# Mutations in a minibinder against an 8-oxo-dGTP diphosphatase

A binder to this site on the 8-oxo-dGTP diphosphatase from Magnetococcales faced a mixed surface, where nonpolar side chains on β-strands lay beside exposed loop backbone and an acidic helix edge. All structures and binding effects described here came from calculation, not experiment.

Target sequence: MNGRKRMEQGGSHKNKDAEKPLLLVSAALIMQENRVLLTQRKRGGHLALHWEFPGGKLHPGESPEQALVREIEEEVGLQIEALTPWAFVSHDYGTFHLLMPLFRVGRFYGTPQALDVHAVAWFELPSLRQLTFPPADLPLLAQLFAEQGLTYP

Starting binder, 90 residues: MRRRRGIYYGDGEEYFFENETPEERRERLLNALYMARVLYHMIEAQGPEVARRPLRALTELFPKREMLNALREVMGPEKYEELMRFVRRR

A model of the two together, with the target as the first chain:
Amino acid sequence: MNGRKRMEQGGSHKNKDAEKPLLLVSAALIMQENRVLLTQRKRGGHLALHWEFPGGKLHPGESPEQALVREIEEEVGLQIEALTPWAFVSHDYGTFHLLMPLFRVGRFYGTPQALDVHAVAWFELPSLRQLTFPPADLPLLAQLFAEQGLTYP
Amino acid sequence: MRRRRGIYYGDGEEYFFENETPEERRERLLNALYMARVLYHMIEAQGPEVARRPLRALTELFPKREMLNALREVMGPEKYEELMRFVRRR
């Protein structure tokens, strides 16, 4: 479908099917002591080599929790449990709209490995100021820092 | 197999949702219902403002009639009406 897009034109048709794609992503806040686990995006794409909260897109019919359990295992090899909603990002990138719940992980098992990401590492919060994050993640960093009595950046 | 129409995000994939089958539409609606459930839980824990923008995006970007019917069946009528009063207050 690379040539012509099917276009609806007219007055109040914006409320039918989506004009703008909706991207559904689930992400995790994984903490150990005062360190947070982050993954680095691979080369060659949108936001290449940016650091981000680990997670990924929902498959059709998946819940955000199911997607997160699957993605964390696939990307970093951890089993995660006791997910509670921590934040919910709604971000308009112009040509698509991101919806991304983030879950605080109550328990995890295993040692992180970079299985399907460029890198994975534990960071103390002050170190995050030296990293590059997607625009949608910046309010989350502010929230995380505030929980520790800090200010981001 | 079916790709959603949209911008490439992070991995260079092109998203398309033309020619969506009824099964694919049902699965997309199920994704939205799960998202709304998370938001409902967050309203209880953190108050309603955290959910206002995400819920508006969900209701505006999916077929409203079908999503609302499915949501009502999953949540039950009492919880559904509670959520809809919140969404209407804007």

The binder's first helix ran from the target loop around Gly61 to target Phe88, and its second helix reached target Leu22, His97 and Leu99. Each candidate was built on and compared with the baseline, the best design up to that point. Residues belong to the binder unless marked as the target's.

## The helical face and its flanks

Asn31 to Ser with Met42 to Ala was predicted to bind far worse. In helix 1, Asn31 had hydrogen-bonded to the backbone of target His59, Gly61 and Glu62, while Met42 had packed against target Pro85, Ala87 and Phe88. The shorter replacements kept only glancing contacts. Either loss could have mattered, and both mutations were dropped.

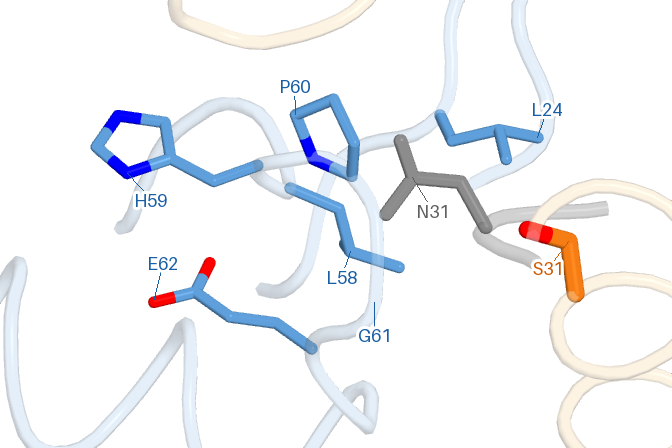
Asn31 to Ser near target Leu24 and His59 to Glu62, with the old side chain gray, the new one orange and target residues blue. In every panel, a dashed line is a polar contact in that particular model; the text goes by what most predictions agree on, which may be fewer bonds.

With Glu18 to Pro and Leu39 to Glu, the candidate was much less likely to bind, by the model, which could not place it reliably. Glu18, in the N-terminal loop, had only grazed target Met1, whereas Leu39 in helix 1 had rested on target Phe88. A carboxylate against that nonpolar ring was a plausible cause, although proline could also have distorted the loop. Neither was kept.

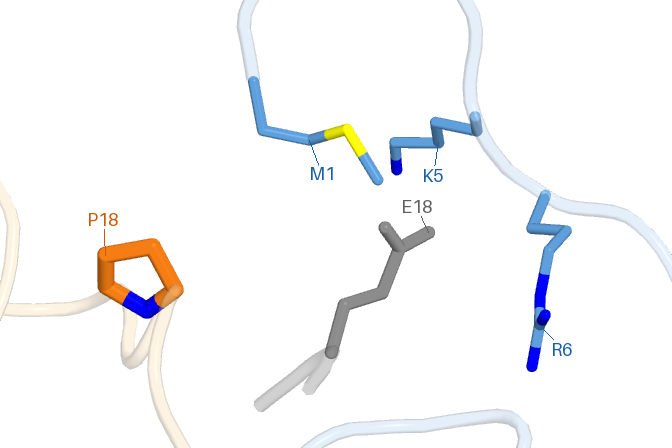
Glu18 to Pro near target Met1, Lys5 and Arg6, with the variant laid onto the earlier pose.

Thr59 to Leu and Leu61 to Phe, both in helix 2, were predicted to boost binding. Position 59 made no lasting target contact before or after. Leu61 had packed on target Leu22, and the larger ring also reached target Ala18, Lys20 and His97, making it the likelier contributor. The pose shifted, and the backbones of Gly6 and Tyr8 paired with target Leu22. Both mutations entered the baseline.

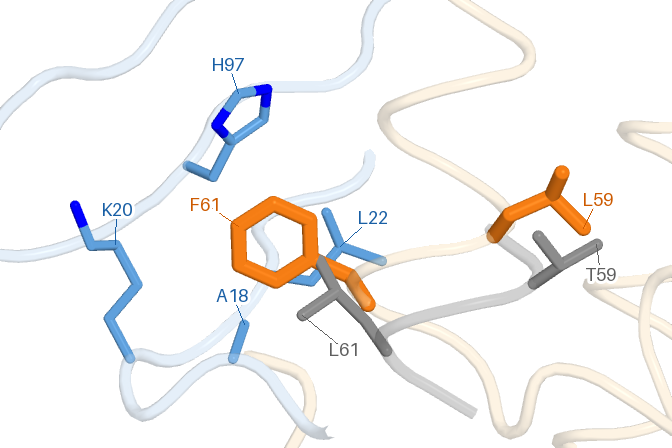
Leu61 to Phe and Thr59 to Leu, with target Ala18, Lys20, Leu22 and His97.

## The N-terminal loop and the rim

Arg4 to Trp together with Glu60 to Phe left predicted binding about the same. Arg4 in the loop had lain against target Met7, and Glu60 in helix 2 had brushed target Ala18. Neither aromatic replacement settled on the target, so the added bulk apparently had nothing to bury itself against. The baseline stood.

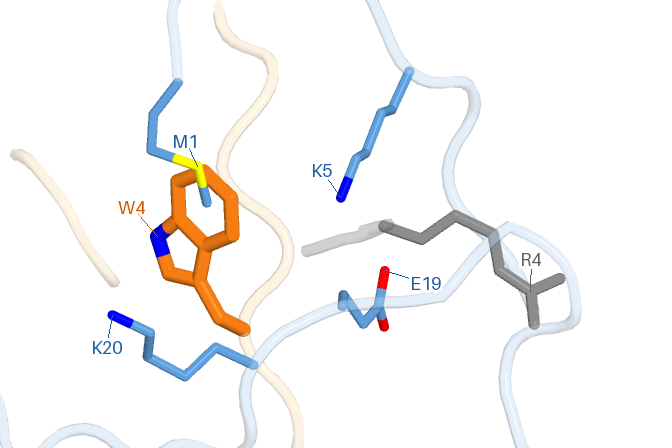
Arg4 to Trp near target Met1, Lys5, Glu19 and Lys20, with the old binder laid onto the new pose.

After Tyr9 to Ile and Glu13 to Trp, the modelled interaction was essentially unchanged. Tyr9 had packed on target His59 and Pro60, and Glu13 had skimmed target Arg4. Both contacts vanished, along with the loop's backbone pairing to target Leu22, which suggested that this loop contributed little. The pair was not adopted.

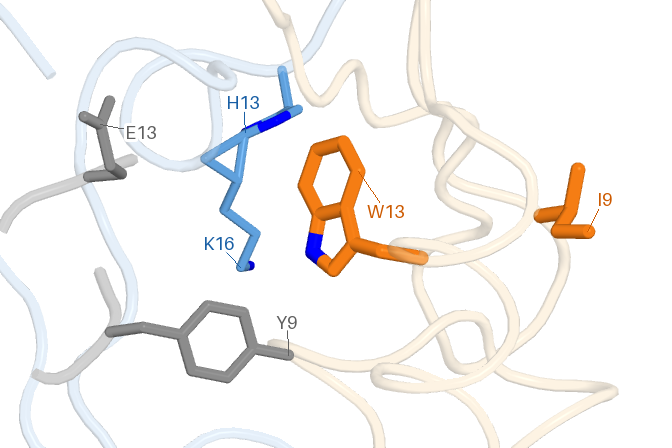
Tyr9 to Ile and Glu13 to Trp, with target His13 and Lys16 and the old binder laid onto the new pose.

Asn19 to Ile with Pro54 to Phe was predicted to bind about as well as the baseline and was set aside. The loop lost Asn19's contacts with target Arg6 and Met7. In helix 2, phenylalanine packed on target Phe88 as proline had, so the larger nonpolar side chain seemed tolerated but reached no new partner.

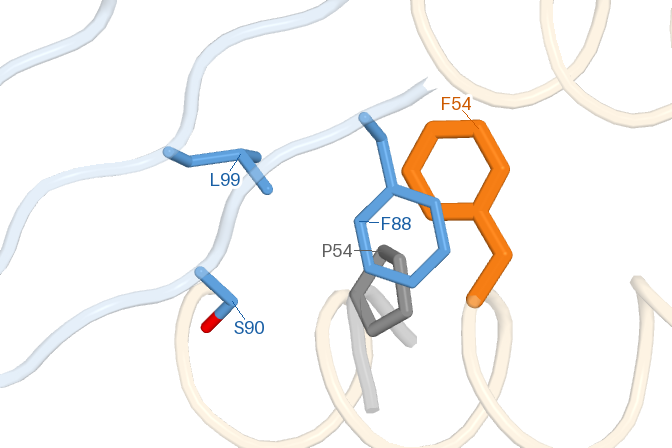
Pro54 to Phe beside target Phe88, Ser90 and Leu99.

The modelled interaction got weaker with Glu20 to Phe and Gln46 to Glu. The loop mutation removed a charge close to target Glu8 without adding a contact. In helix 1, Gln46 had hydrogen-bonded to the backbone of target Trp86, which glutamate only brushed. Glutamate lacks the amide's hydrogen-bond donor, a possible reason for the decline. Both were discarded.

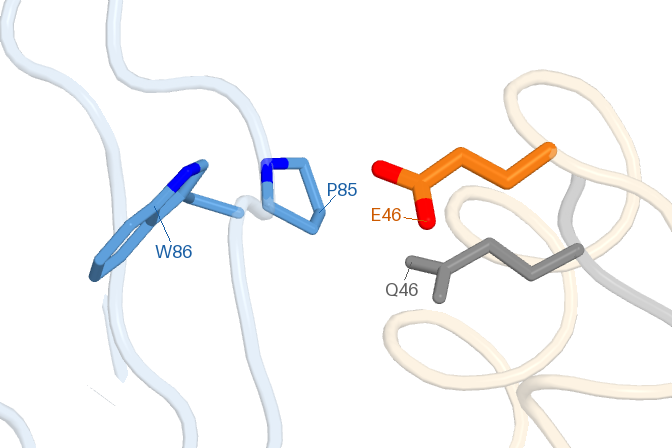
Gln46 to Glu beside target Pro85 and Trp86.

Phe16 to Met plus Ala57 to Asn was predicted to diminish binding. Phe16 had lain along target Lys5 to Met7, and methionine made no persistent contact. In helix 2, asparagine traded alanine's packing on target Leu99 for a hydrogen bond to target Ser90. That bond may not have repaid the cost of partly burying an amide, though the loop mutation could share the blame. The baseline was retained.

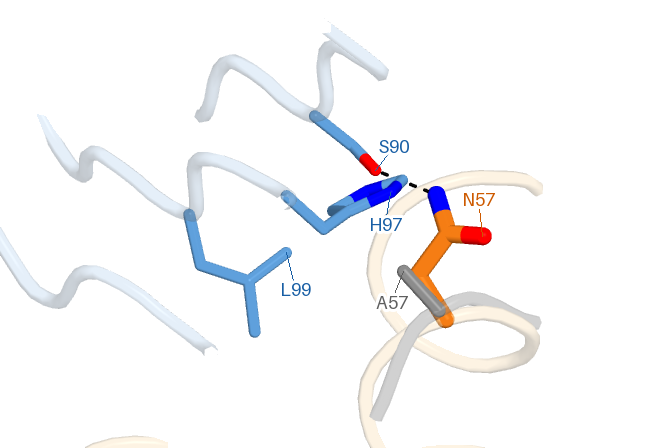
Ala57 to Asn among target Ser90, His97 and Leu99.

Glu14 to Asn and Phe17 to Val made no appreciable difference to predicted binding and were not kept. Glu14 had lightly touched target Arg4, Lys5 and Pro21, while Phe17 had packed on target Met7 and Glu8. Neither replacement held on to the target, again suggesting that these loop contacts were dispensable.

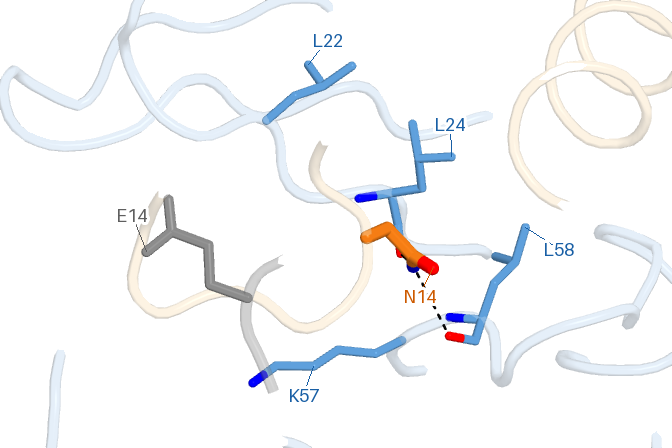
Glu14 to Asn, with target Leu22, Leu24, Lys57 and Leu58 and the old binder laid onto the new pose.

A candidate carrying Glu24 to Asp and Leu30 to Ala, both in helix 1, was about equally likely to bind, by the model. Asp24 formed a salt bridge with target Arg4, where glutamate had only grazed target Lys5. Ala30 lost leucine's packing on target Gly61, and Asn31 lost its hydrogen bonds to target Gly61 and Glu62. These changes may have cancelled out or all been minor, and the baseline stayed.

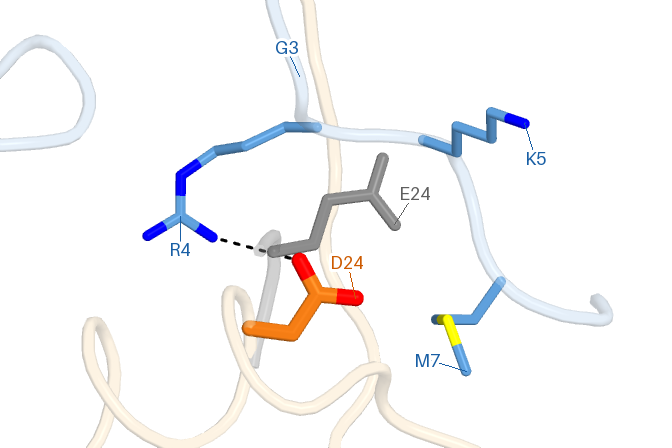
Glu24 to Asp near target Gly3, Arg4, Lys5 and Met7.

## Along the helices and adjoining loops

Tyr8 to Arg with His41 to Arg was predicted to bind better. Arg8 gave up tyrosine's packing on target Pro21 and its backbone bond to target Leu22. In helix 1, His41 had just reached target Pro85. Arg41 packed on that proline, formed a salt bridge with target Glu65 and hydrogen-bonded to the backbone of target Leu83. Its long stem and charged tip suited this mixed edge and probably explained the gain, although it was not tested alone. Both mutations were carried forward.

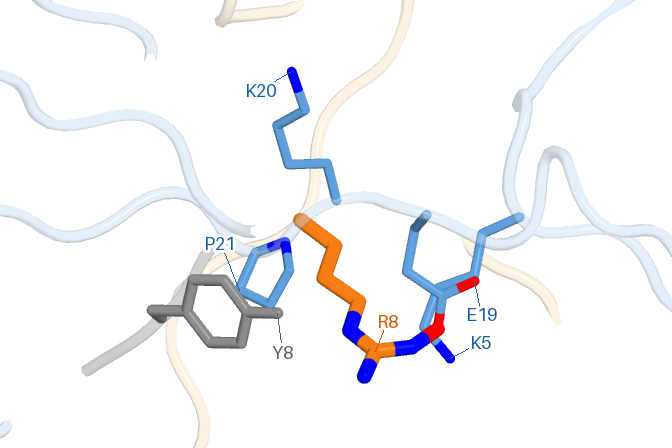
Tyr8 to Arg near target Lys5, Glu19, Lys20 and Pro21, with the old binder laid onto the new pose.

Gly10 to Asp and Phe62 to Arg made the candidate less likely to bind, by the model. Just after helix 2, Phe62 had covered target Leu22, whereas arginine hydrogen-bonded to the backbone of target Ala18. The binder took a different pose, in which the previously unengaged position 10 formed a salt bridge with the target's own Arg41. The polar contacts may have been a poor exchange for nonpolar packing, and the pair was rejected.

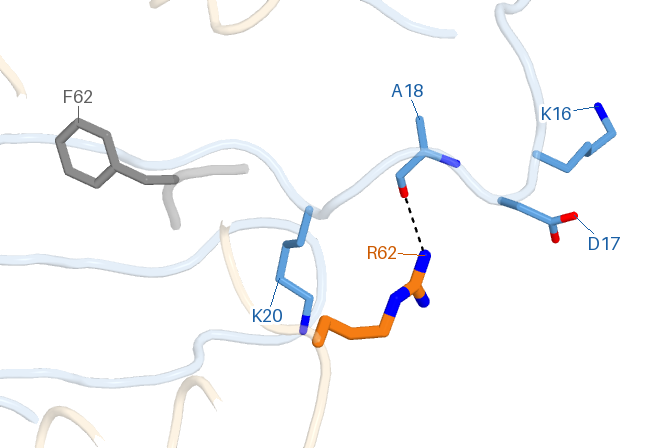
Phe62 to Arg near target Lys16, Asp17, Ala18 and Lys20, with the old binder laid onto the new pose.

Ala32 to Leu with Ala57 to Lys was predicted to bind worse and was dropped. In helix 1, Leu32 grazed target Leu22, where alanine had made no stable contact. Lys57 packed on target His97 in place of alanine's light contact with target Ser90 and Leu99, and Leu58 came off target Phe88. As with asparagine, a larger polar residue at 57 may have fitted poorly, but neither substitution was isolated.

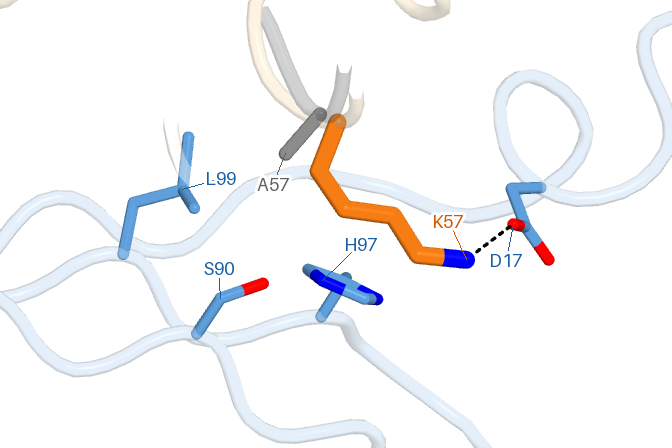
Ala57 to Lys near target Asp17, Ser90, His97 and Leu99, with the old binder laid onto the new pose.

The modelled interaction got far weaker with Met35 to Ala and Pro63 to Glu, and no dependable pose emerged. Pro63, in the loop after helix 2, had not engaged the target. Met35 in helix 1 had sat among target Pro64, Phe88 and Pro101, so shortening it probably left a cavity in the middle of the interface, though losing the proline could also have affected the fold. Neither was kept.

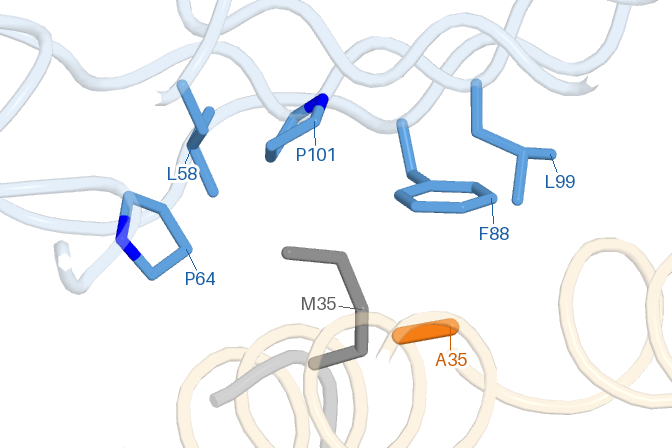
Met35 to Ala among target Leu58, Pro64, Phe88, Leu99 and Pro101.

Predicted binding held roughly steady with Ile7 to Gly and Met67 to Phe, so the baseline remained. Neither original residue had a stable target contact. In the loop, Gly7 only skimmed target Arg41, Glu52 and Glu75, and Phe67 in helix 3 stayed unengaged, consistent with both lying outside the main interface.

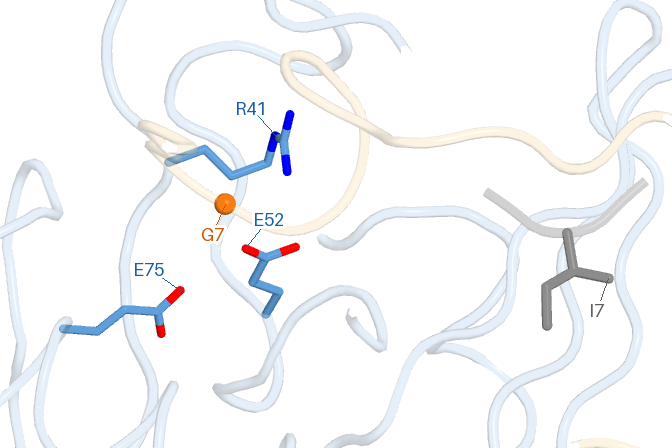
Ile7 to Gly near target Arg41, Glu52 and Glu75, with the old binder laid onto the new pose.

Combining Gly10 to Asp with Ala32 to Leu was predicted to diminish binding, and both were again rejected. Neither position had been engaged in the baseline, and Leu32 found no lasting partner. Asp10 packed on target Lys57 and hydrogen-bonded to target His59, but lay near the like charge of target Glu71. The contacts did not clearly explain the result. Each mutation had now appeared in two candidates predicted to bind worse, never alone.

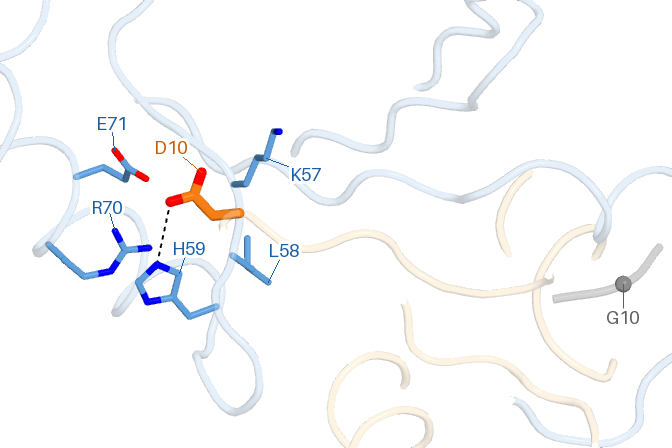
Gly10 to Asp near target Lys57, His59, Arg70 and Glu71, with the old binder laid onto the new pose.

## The interface as a whole

The best design carried Tyr8 to Arg, His41 to Arg, Thr59 to Leu and Leu61 to Phe. It was predicted to bind far better than the starting binder, with a confidently modelled interface.

Final binder: MRRRRGIRYGDGEEYFFENETPEERRERLLNALYMARVLYRMIEAQGPEVARRPLRALLEFFPKREMLNALREVMGPEKYEELMRFVRRR

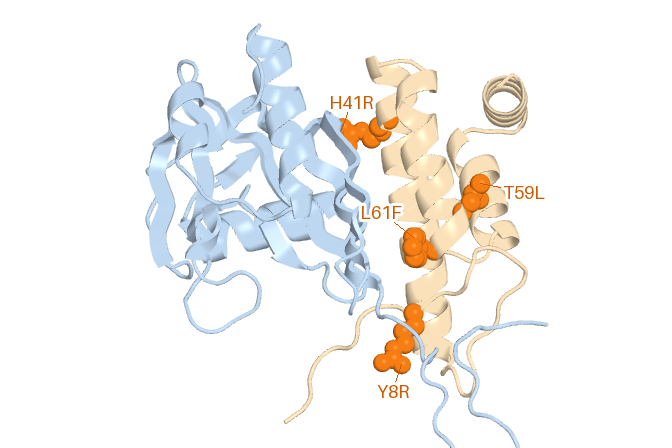
The final complex, with the target pale blue, the binder pale orange and side chains that differ from the start as orange spheres.

The predictions favored nonpolar cover over target Pro64, Pro85, Phe88 and Pro101, supplied by Met35, Val38 and Met42, with Pro54 and Leu58 also on target Phe88. They favored aromatic rings at 61 and 62 over target Leu22, and a long cation at 41 reaching target Glu65. Along the target's Pro60 to Pro64 stretch, Tyr34 provided both packing and a backbone hydrogen bond, while Asn31 packed on nearby target Leu24.

Because mutations came in pairs, the cautions were inferences. The predictions argued against shrinking Met35 or the Asn31 and Met42 pair, and against acids at 10, 39 or 46, leucine at 32, larger polar residues at 57 and arginine at 62. Reworking the N-terminal loop mostly brought little, and the favored designs instead used helix side chains that reached further across the target with matching chemistry.